# A nanobody against ribonuclease P protein

The binder covers a surface where a helix, neighbouring strands and their loops meet on the ribonuclease P protein component from Verrucomicrobium. The binder is a nanobody, with three variable loops (CDR1 to CDR3) on a framework.

Target sequence: MRFPAARRLRSASEFGRVRTEGTTYPGRYVVLGVLRAGEEAPWRSGLITSRKVGGAVQRNLVRRRLREILRATPLAPGVWLVVIARWKAAGATFDELRTDFQKVAKRAGVLVRENPPAQIQAQAQTRVVREEE

Starting nanobody: QVQLAESGGGLVQPGGSLRLSCSASGGDTDFWYAGWYRQAPGKQRELVASIASGIRGYTNYADSVKGRFTISRDNVEKRVYLEMNNLKPEDTAVYYCNAIDLYGEYWGQGTQVTVSS

Predicted structure:
């Protein structure tokens, strides 16, 4: 299943806000733009896949892989995330793409933080806060 | 369409310095990301340095150039610079400017840097 439409960033103005008001974190296969939208609301995301990634088949493969990676990756609430596929993305294995995404996402602070033993973990889930960089 | 042009390459002795410049023209030049890559004969193109958009201009450097190279940008003139100090023969390569905007990823034609006695 694909992401619900409510979780997608779509307009140029939304992407523009992330670029100008947020912070951009580059990786080998992806670039991540991150904006803290200010709420504990569900995260939102958008994908940019340029013609340099390849033809339509290659772009669709990269888009499907990145959507699957996003679905499988717990992201912090209130984050607007723009994922930009780099020119090398179509030549990466799925694991390479996922590993690169996870490294950049961790550096950007957009992952849900894993907590210590269960008694602390329950409390931390109500207190996830991301500081401005 | 956005066009990127590099300048400042050349021949230099080991220990010398060069400053590369990348200019952007055409289209909307509001970039998410800009950077310098290099490619030596027989090798893959590799990241040298990058600078990202946003409140902070987050910079990143290849380990082999940290402390020797500095990336910067001029948002008014739409230029990206690479200051290269203490150059070594292994820095010899074609250097490419790279940028990413909302519509795509762009590359310049490259400028040759040769470090030799």
């Amino acid at each position: 299943m694909r992401f619900p439409a409510a979780r997608r960033l779509r307009s140029a103005s939304e992407f523009g806000r992330v670029r100008t008001e947020g912070t951009t974190y580059p990786g080998r296969y992806v670039v991540l733009g991150v904006l803290r939208a200010g709420e504990e609301a569900p995260w939102r995301s958008g994908l940019i896949t340029s013609r340099k990634v390849g033809g339509a088949v290659q772009r669709n493969l990269v888009r499907r892989r990145l959507r699957e990676i996003l679905r499988a990756t717990p992201l912090a609430p209130g984050v607007w995330l723009v994922v930009i596929a780099r020119w090398k993305a179509a030549g990466a294995t799925f694991d390479e793409l996922r590993t690169d995404f996870q490294k950049v996402a961790k550096r950007a602070g957009v992952l849900v933080r894993e907590n210590p033993p269960a008694q602390i973990q329950a409390q931390a889930q109500t207190r996830v806060v991301r500081e401005e960089e | 369409q956005v066009q990127l042009a590099e300048s400042g390459g050349g021949l230099v002795q080991p220990g010398g310095s060069l400053r590369l410049s990348c200019s952007a023209s055409g289209g909307d030049t509001d970039f998410w990301y800009a950077g310098w890559y290099r490619q030596a004969p027989g090798k893959q193109r590799e990241l040298v340095a990058s600078i990202a958009s946003g409140i902070r201009g987050y910079t990143n450097y290849a380990d082999s150039v940290k402390g020797r190279f500095t990336i910067s940008r001029d948002n008014v003139e739409k230029r990206v610079y690479l200051e290269m100090n203490n150059l070594k023969p292994e820095d010899t390569a074609v250097y490419y400017c790279n940028a990413i905007d909302l519509y795509g990823e762009y590359w310049g034609q490259g400028t040759q840097v040769t470090v030799s006695s």

All structures, and the effects of every mutation, are computed rather than measured. Numbering runs sequentially along each chain, without an antibody scheme. Mutations are always in the binder, and each mutant is compared with the parent sequence, the best design up to that point.

At the start, binder W32 lies against target F15, V18, R19, G33, I48, V82 and I84. CDR2 runs along target R19 to T24, while CDR3 and the framework meet target R86 and W87.

## CDR2 and the end of the target helix

Carrying S53->Y and G54->L in CDR2, the modelled complex appears far less stable than the parent's. In the parent, S53 hydrogen bonds to target T24 and the R19 backbone, and G54 grazes R19, T20 and G22. The mutant has no reliable placement. Two bulky side chains may not fit so close to the target's backbone.

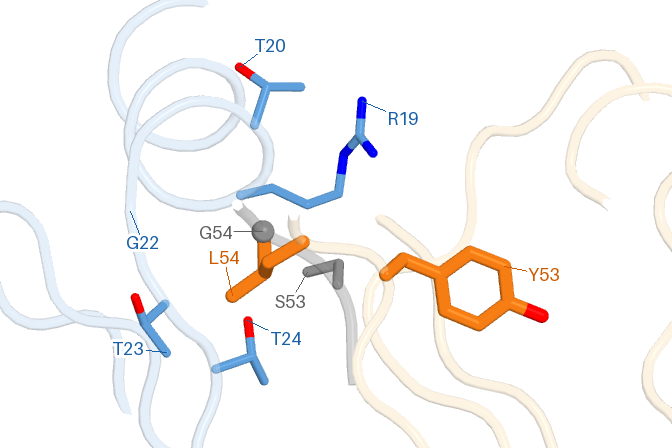
S53->Y and G54->L overlaid on the parent's pose near target R19, T20, G22 and T24, with old side chains gray, new ones orange and target residues blue. These views use one predicted model apiece and draw its polar contacts as dashes; only those that persist from model to model count as bonds in the text.

For the S50->K mutant, also in CDR2, predicted binding is far worse. The serine only brushes target P26, yet with lysine the binder finds no convincing position. A long, charged side chain plausibly lacks room here.

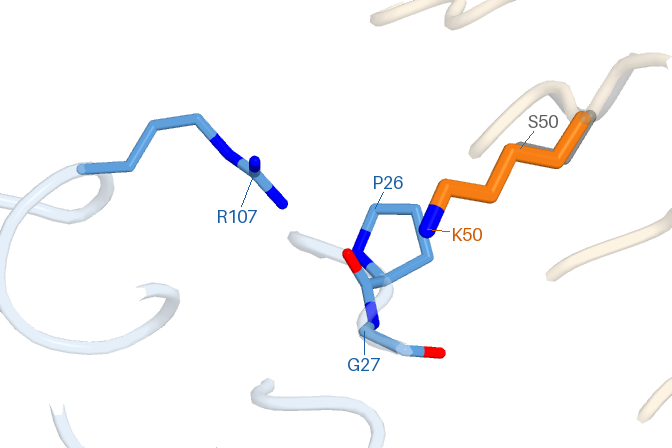
S50->K overlaid on the parent's pose, with target P26, G27 and R107.

## Around target P26 and R86

Against the parent sequence, I100->V in CDR3 is predicted to give a poorer binder. Isoleucine rests on target I84 and R86, whereas valine, one carbon shorter, reaches only I84. Binder I55 also loses its backbone hydrogen bond to target G22. The extra carbon probably helps fill the space beside the arginine.

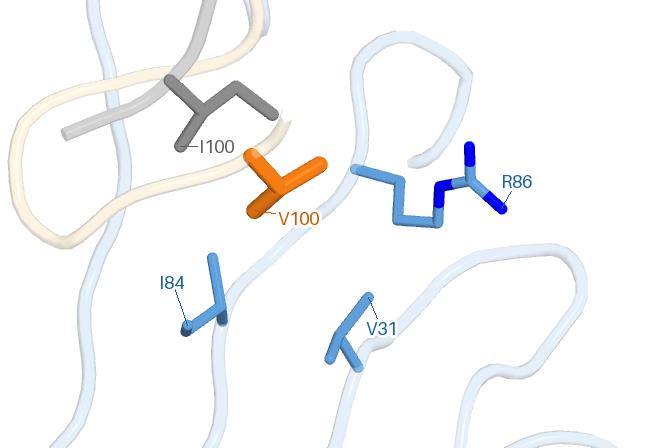
I100->V with target V31, I84 and R86.

With Y33->L in CDR1, predicted binding is probably tighter than the parent's. Tyrosine touches target P26 and R86, while leucine keeps only P26. The salt bridge to target R19 also passes from binder D30 to D28. Contacts alone do not explain the gain, though a smaller nonpolar side chain may fit more easily. This mutant becomes the parent sequence.

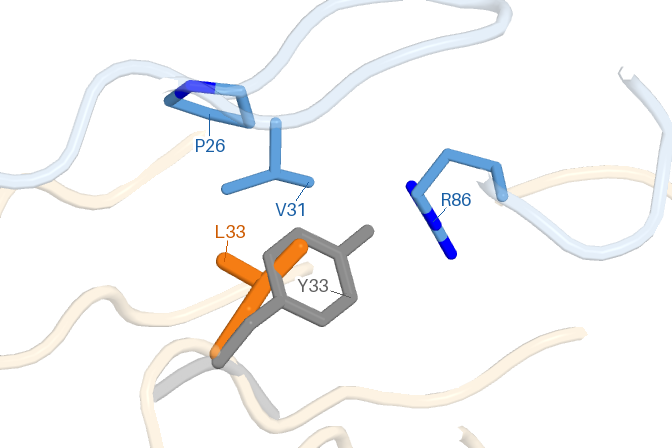
Y33->L with target P26, V31 and R86.

Carrying L33->H along with G54->E and R56->N in CDR2, the modelled complex appears far less stable. No dependable pose emerges. Histidine brings polarity to the contact with target P26, and glutamate adds bulk and charge near the helix end. R56 has no lasting contact to lose, but the three effects cannot be separated.

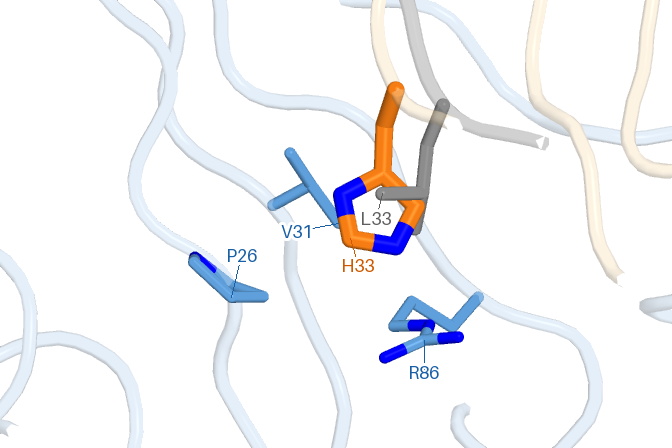
L33->H with target P26, V31 and R86.

## CDR3 and the face of the helix

For the mutant combining L33->F, Y58->R in CDR2 and L102->I in CDR3, the interface is expected to bind worse. Phenylalanine still meets target P26, and arginine adds Y25 to the existing T23 contact. Residue 102 moves from target F15 and R19 to I48. Binder S53 loses a hydrogen bond to target T24, which may outweigh the added packing.

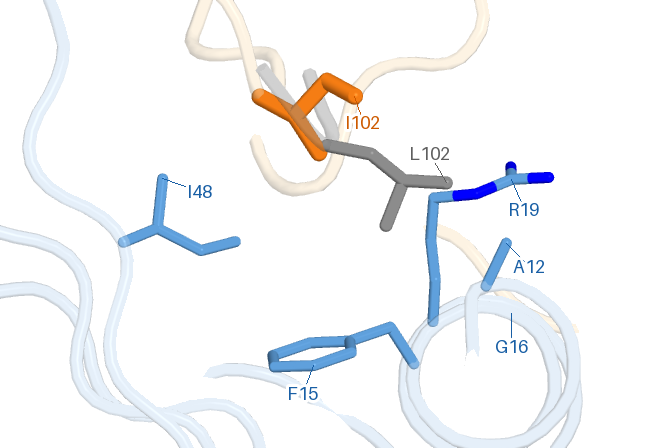
L102->I with target A12, F15, R19 and I48.

Against the parent sequence, L102->Y with E105->V in CDR3 is predicted to give a far poorer binder, whose position is uncertain. In the parent, E105 forms a salt bridge with target R86 and a hydrogen bond to the W87 backbone. Valine's side chain can make neither, although the larger ring at 102 could also contribute.

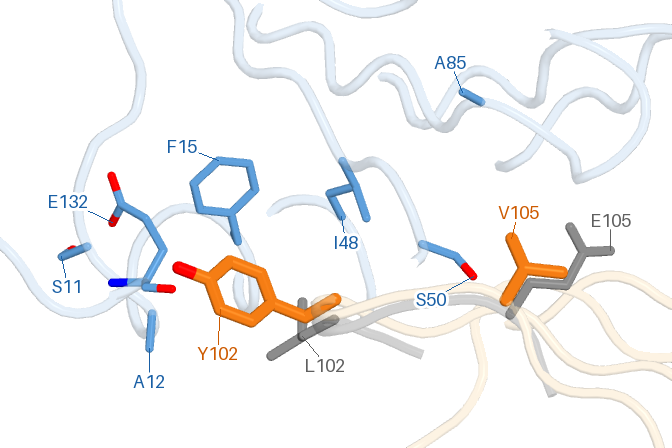
L102->Y and E105->V with target A12, F15, I48, S50 and A85.

With I55->G in CDR2 and L102->R, the modelled interface is probably looser. Glycine gains a backbone hydrogen bond to target T20, but arginine gives up leucine's packing on F15 and R19 and only skims A12 and I48. Charge may suit this largely nonpolar patch poorly. The hydrogen bond from binder S53 to target T24 also disappears again.

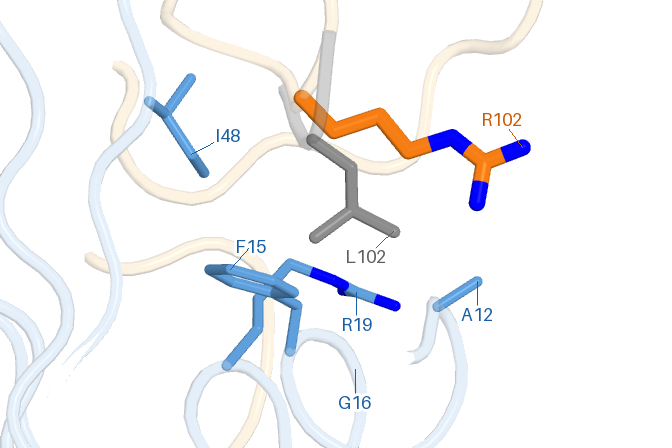
L102->R with target A12, F15, R19 and I48.

## The rim and the loop supports

Carrying R56->I and G57->I in CDR2 and Y106->W in CDR3, the modelled complex appears more stable. I56 only grazes target T23 and I57 makes no consistent contact, while tryptophan settles against target K52, which tyrosine merely brushes. Binder S53 gains a backbone hydrogen bond to target T24, so the isoleucines may help by shaping CDR2. No mutation can be credited alone, and all three enter the parent sequence.

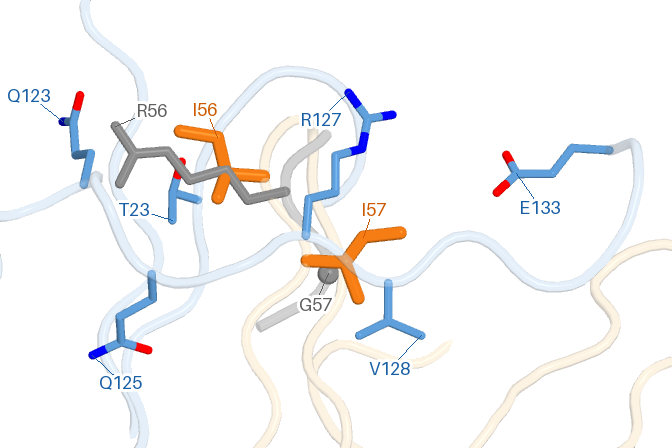
R56->I and G57->I, with the old binder overlaid on the new pose, near target T23, Q125 and R127.

For the mutant with F31->I in CDR1 and N98->D and E105->M in CDR3, predicted binding is far worse, with no trustworthy pose. F31 has only a glancing contact with target R19, but N98 hydrogen bonds to target R86 and E105 pairs with its charge. Methionine cannot form that salt bridge, and the new aspartate apparently does not compensate.

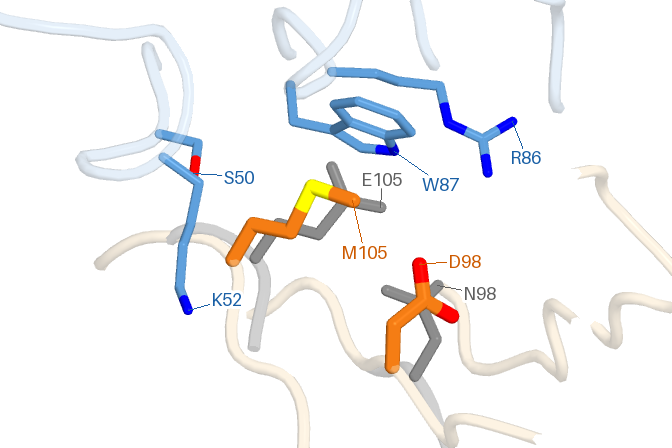
N98->D and E105->M with target S50, K52, R86 and W87.

Against the parent sequence, A34->V in CDR1 is predicted to leave binding about unchanged. Neither side chain holds a contact with the target. The salt bridge to target R19 returns from binder D28 to D30, and binder W32 loses touch with target I48, at no apparent cost. The parent is retained.

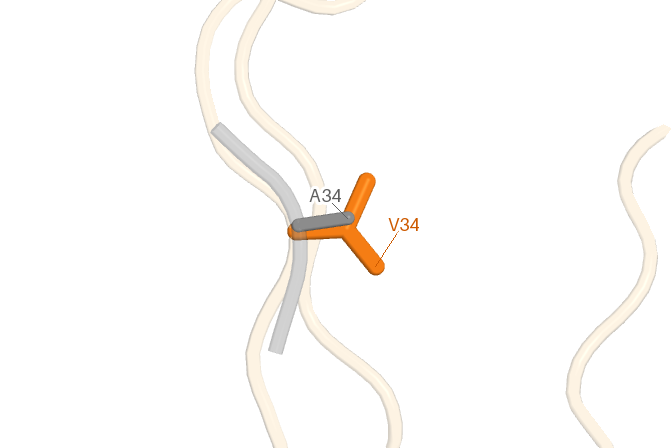
A34->V, with no target residue close enough to be drawn.

With T59->S in CDR2 and D101->Y and L102->N in CDR3, predicted binding is probably indistinguishable from the parent's. Residue 59 stays clear of the target, Y101 brushes target I48, and N102 leans on I48 instead of F15 and R19. Binder I100 gains packing on target I84. Leucine at 102 thus seems replaceable in this combination, but the parent stays.

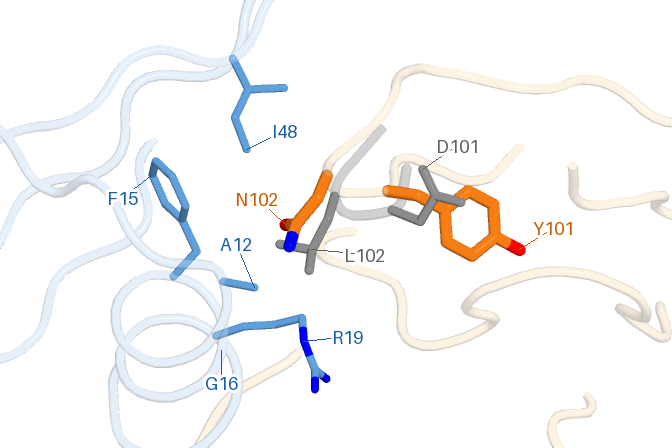
D101->Y and L102->N with target A12, F15, R19 and I48.

## Around target R19 and K52

Carrying S53->A with D101->E and G104->R in CDR3, the modelled complex appears far less stable. Alanine keeps the backbone bond to target T24 but, lacking a hydroxyl, loses the other hydrogen bonds to T24 and R19. E101 makes no lasting contact, and R104 puts positive charge beside target K52. Lost bonds and repulsion are both plausible causes.

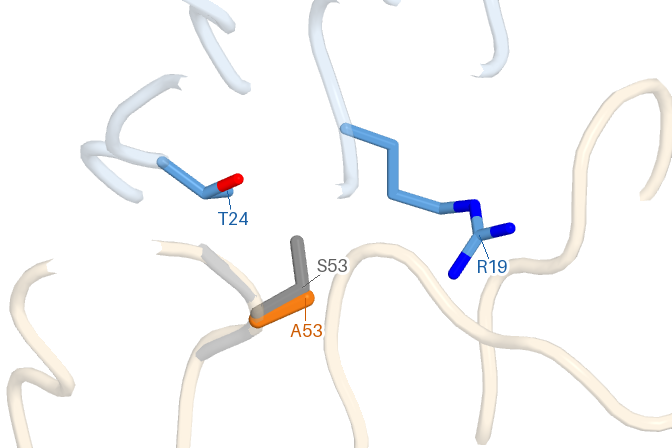
S53->A with target R19 and T24.

For the mutant with D101->N and W106->Y in CDR3, the interface is expected to bind better. Residue 101 trades a light touch on target R19 for one on I48, and the restored tyrosine loses the K52 contact, so tryptophan is evidently not essential. Binder D30 takes over the R19 salt bridge and I100 gains packing on target I84. The preceding mutant with Y101 shows the same shifts without a gain, so the cause is unclear. Both mutations join the parent sequence.

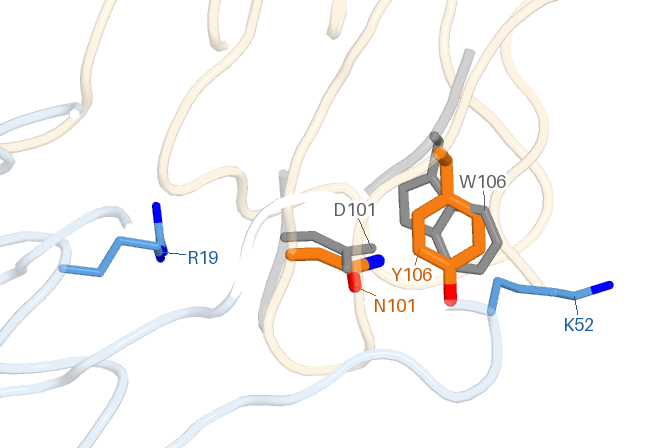
D101->N and W106->Y with target R19 and K52.

Against the parent sequence, D30->N in CDR1 is predicted to leave binding much the same. Asparagine still lies against target R19 and replaces the salt bridge with a hydrogen bond. A neutral polar partner seems sufficient, and the parent keeps D30.

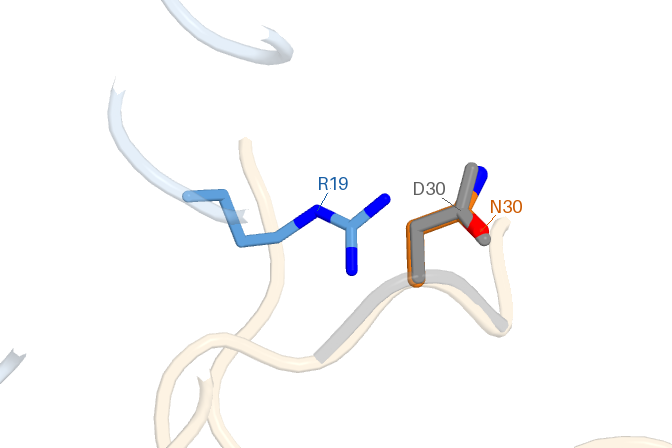
D30->N with target R19.

## The hydrophobic patch and the CDR2 turn

With W32->Q in CDR1 and I56->L and Y58->I in CDR2, the modelled interface is probably far looser, and the binder has no settled placement. Glutamine cannot reproduce tryptophan's broad nonpolar cover of target F15, V18, I48, V82 and I84. That is the likeliest cause, but the mutant also removes the ring resting on target T23 and Y25.

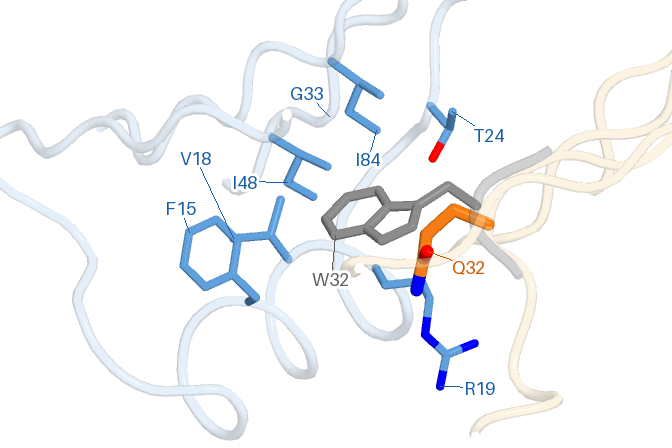
W32->Q overlaid on the parent's pose, with target F15, V18, R19, I48 and I84.

Carrying I55->F, the modelled complex appears less stable. Phenylalanine keeps the backbone bond to target G22, adds one to T20 and lies against E21. Elsewhere, binder W32 loses target I48 and binder L102 loses target A12. The local gains may come at the price of shifting the whole binder.

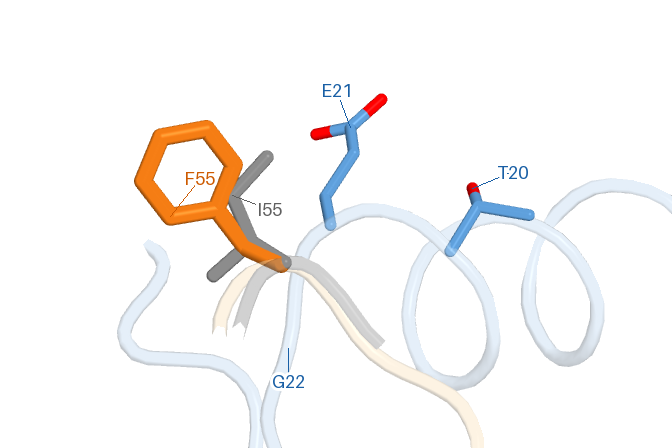
I55->F, with the old binder overlaid on the new pose, beside target T20, E21 and G22.

For the mutant with S53->H and N101->W, predicted binding is far worse. Histidine still bonds to target R19, but no longer to its backbone, and keeps only the backbone bond to T24. Binder G54 loses its backbone bond to target R19, binder L102 loses target I48, and W101 finds no steady partner. The larger residue at 53 may disturb the close fit of CDR2.

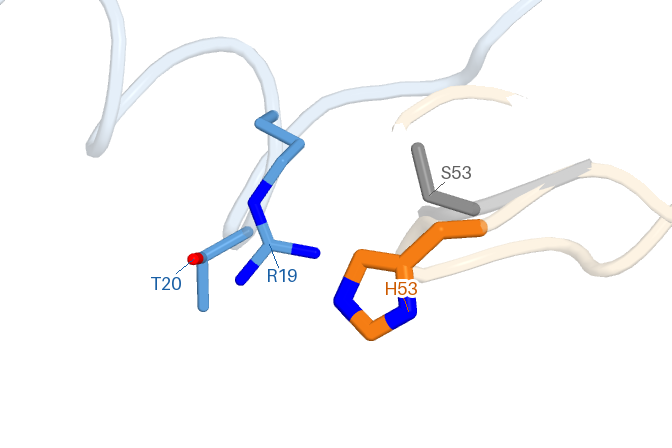
S53->H, with the old binder overlaid on the new pose, beside target R19 and T20.

## The whole interface

The best design carries Y33->L, R56->I, G57->I and D101->N. It is predicted to bind far better than the starting nanobody, in a confidently modelled pose.

Final nanobody: QVQLAESGGGLVQPGGSLRLSCSASGGDTDFWLAGWYRQAPGKQRELVASIASGIIIYTNYADSVKGRFTISRDNVEKRVYLEMNNLKPEDTAVYYCNAINLYGEYWGQGTQVTVSS

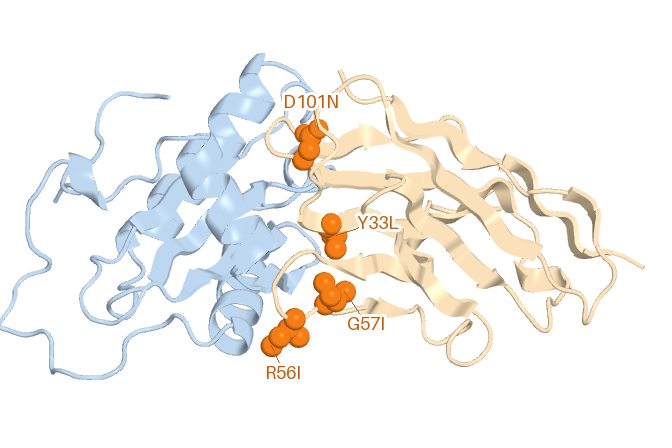
The final complex, with the target pale blue, the binder pale orange and the changed side chains as orange spheres.

The predictions favor a large aromatic side chain at binder 32 over the target's hydrophobic patch, a small hydroxyl at 53 bonding to target R19 and T24, and an acid at 105 facing target R86. These preferences are inferred from contacts and combined mutants. Single mutations favor leucine over tyrosine at 33, against target P26, and isoleucine over valine at 100, against target I84 and R86. Binder 30 accepts aspartate or asparagine beside target R19, and the isoleucines at 56 and 57 and asparagine at 101 are supported only in combination.

The predictions argue against lysine at binder 50 and phenylalanine at 55 and, less certainly, against bulk at 53 and 54 and arginine at 102 or 104. They favor preserving the close fit of CDR2 and the hydrophobic patch over adding contacts at the rim.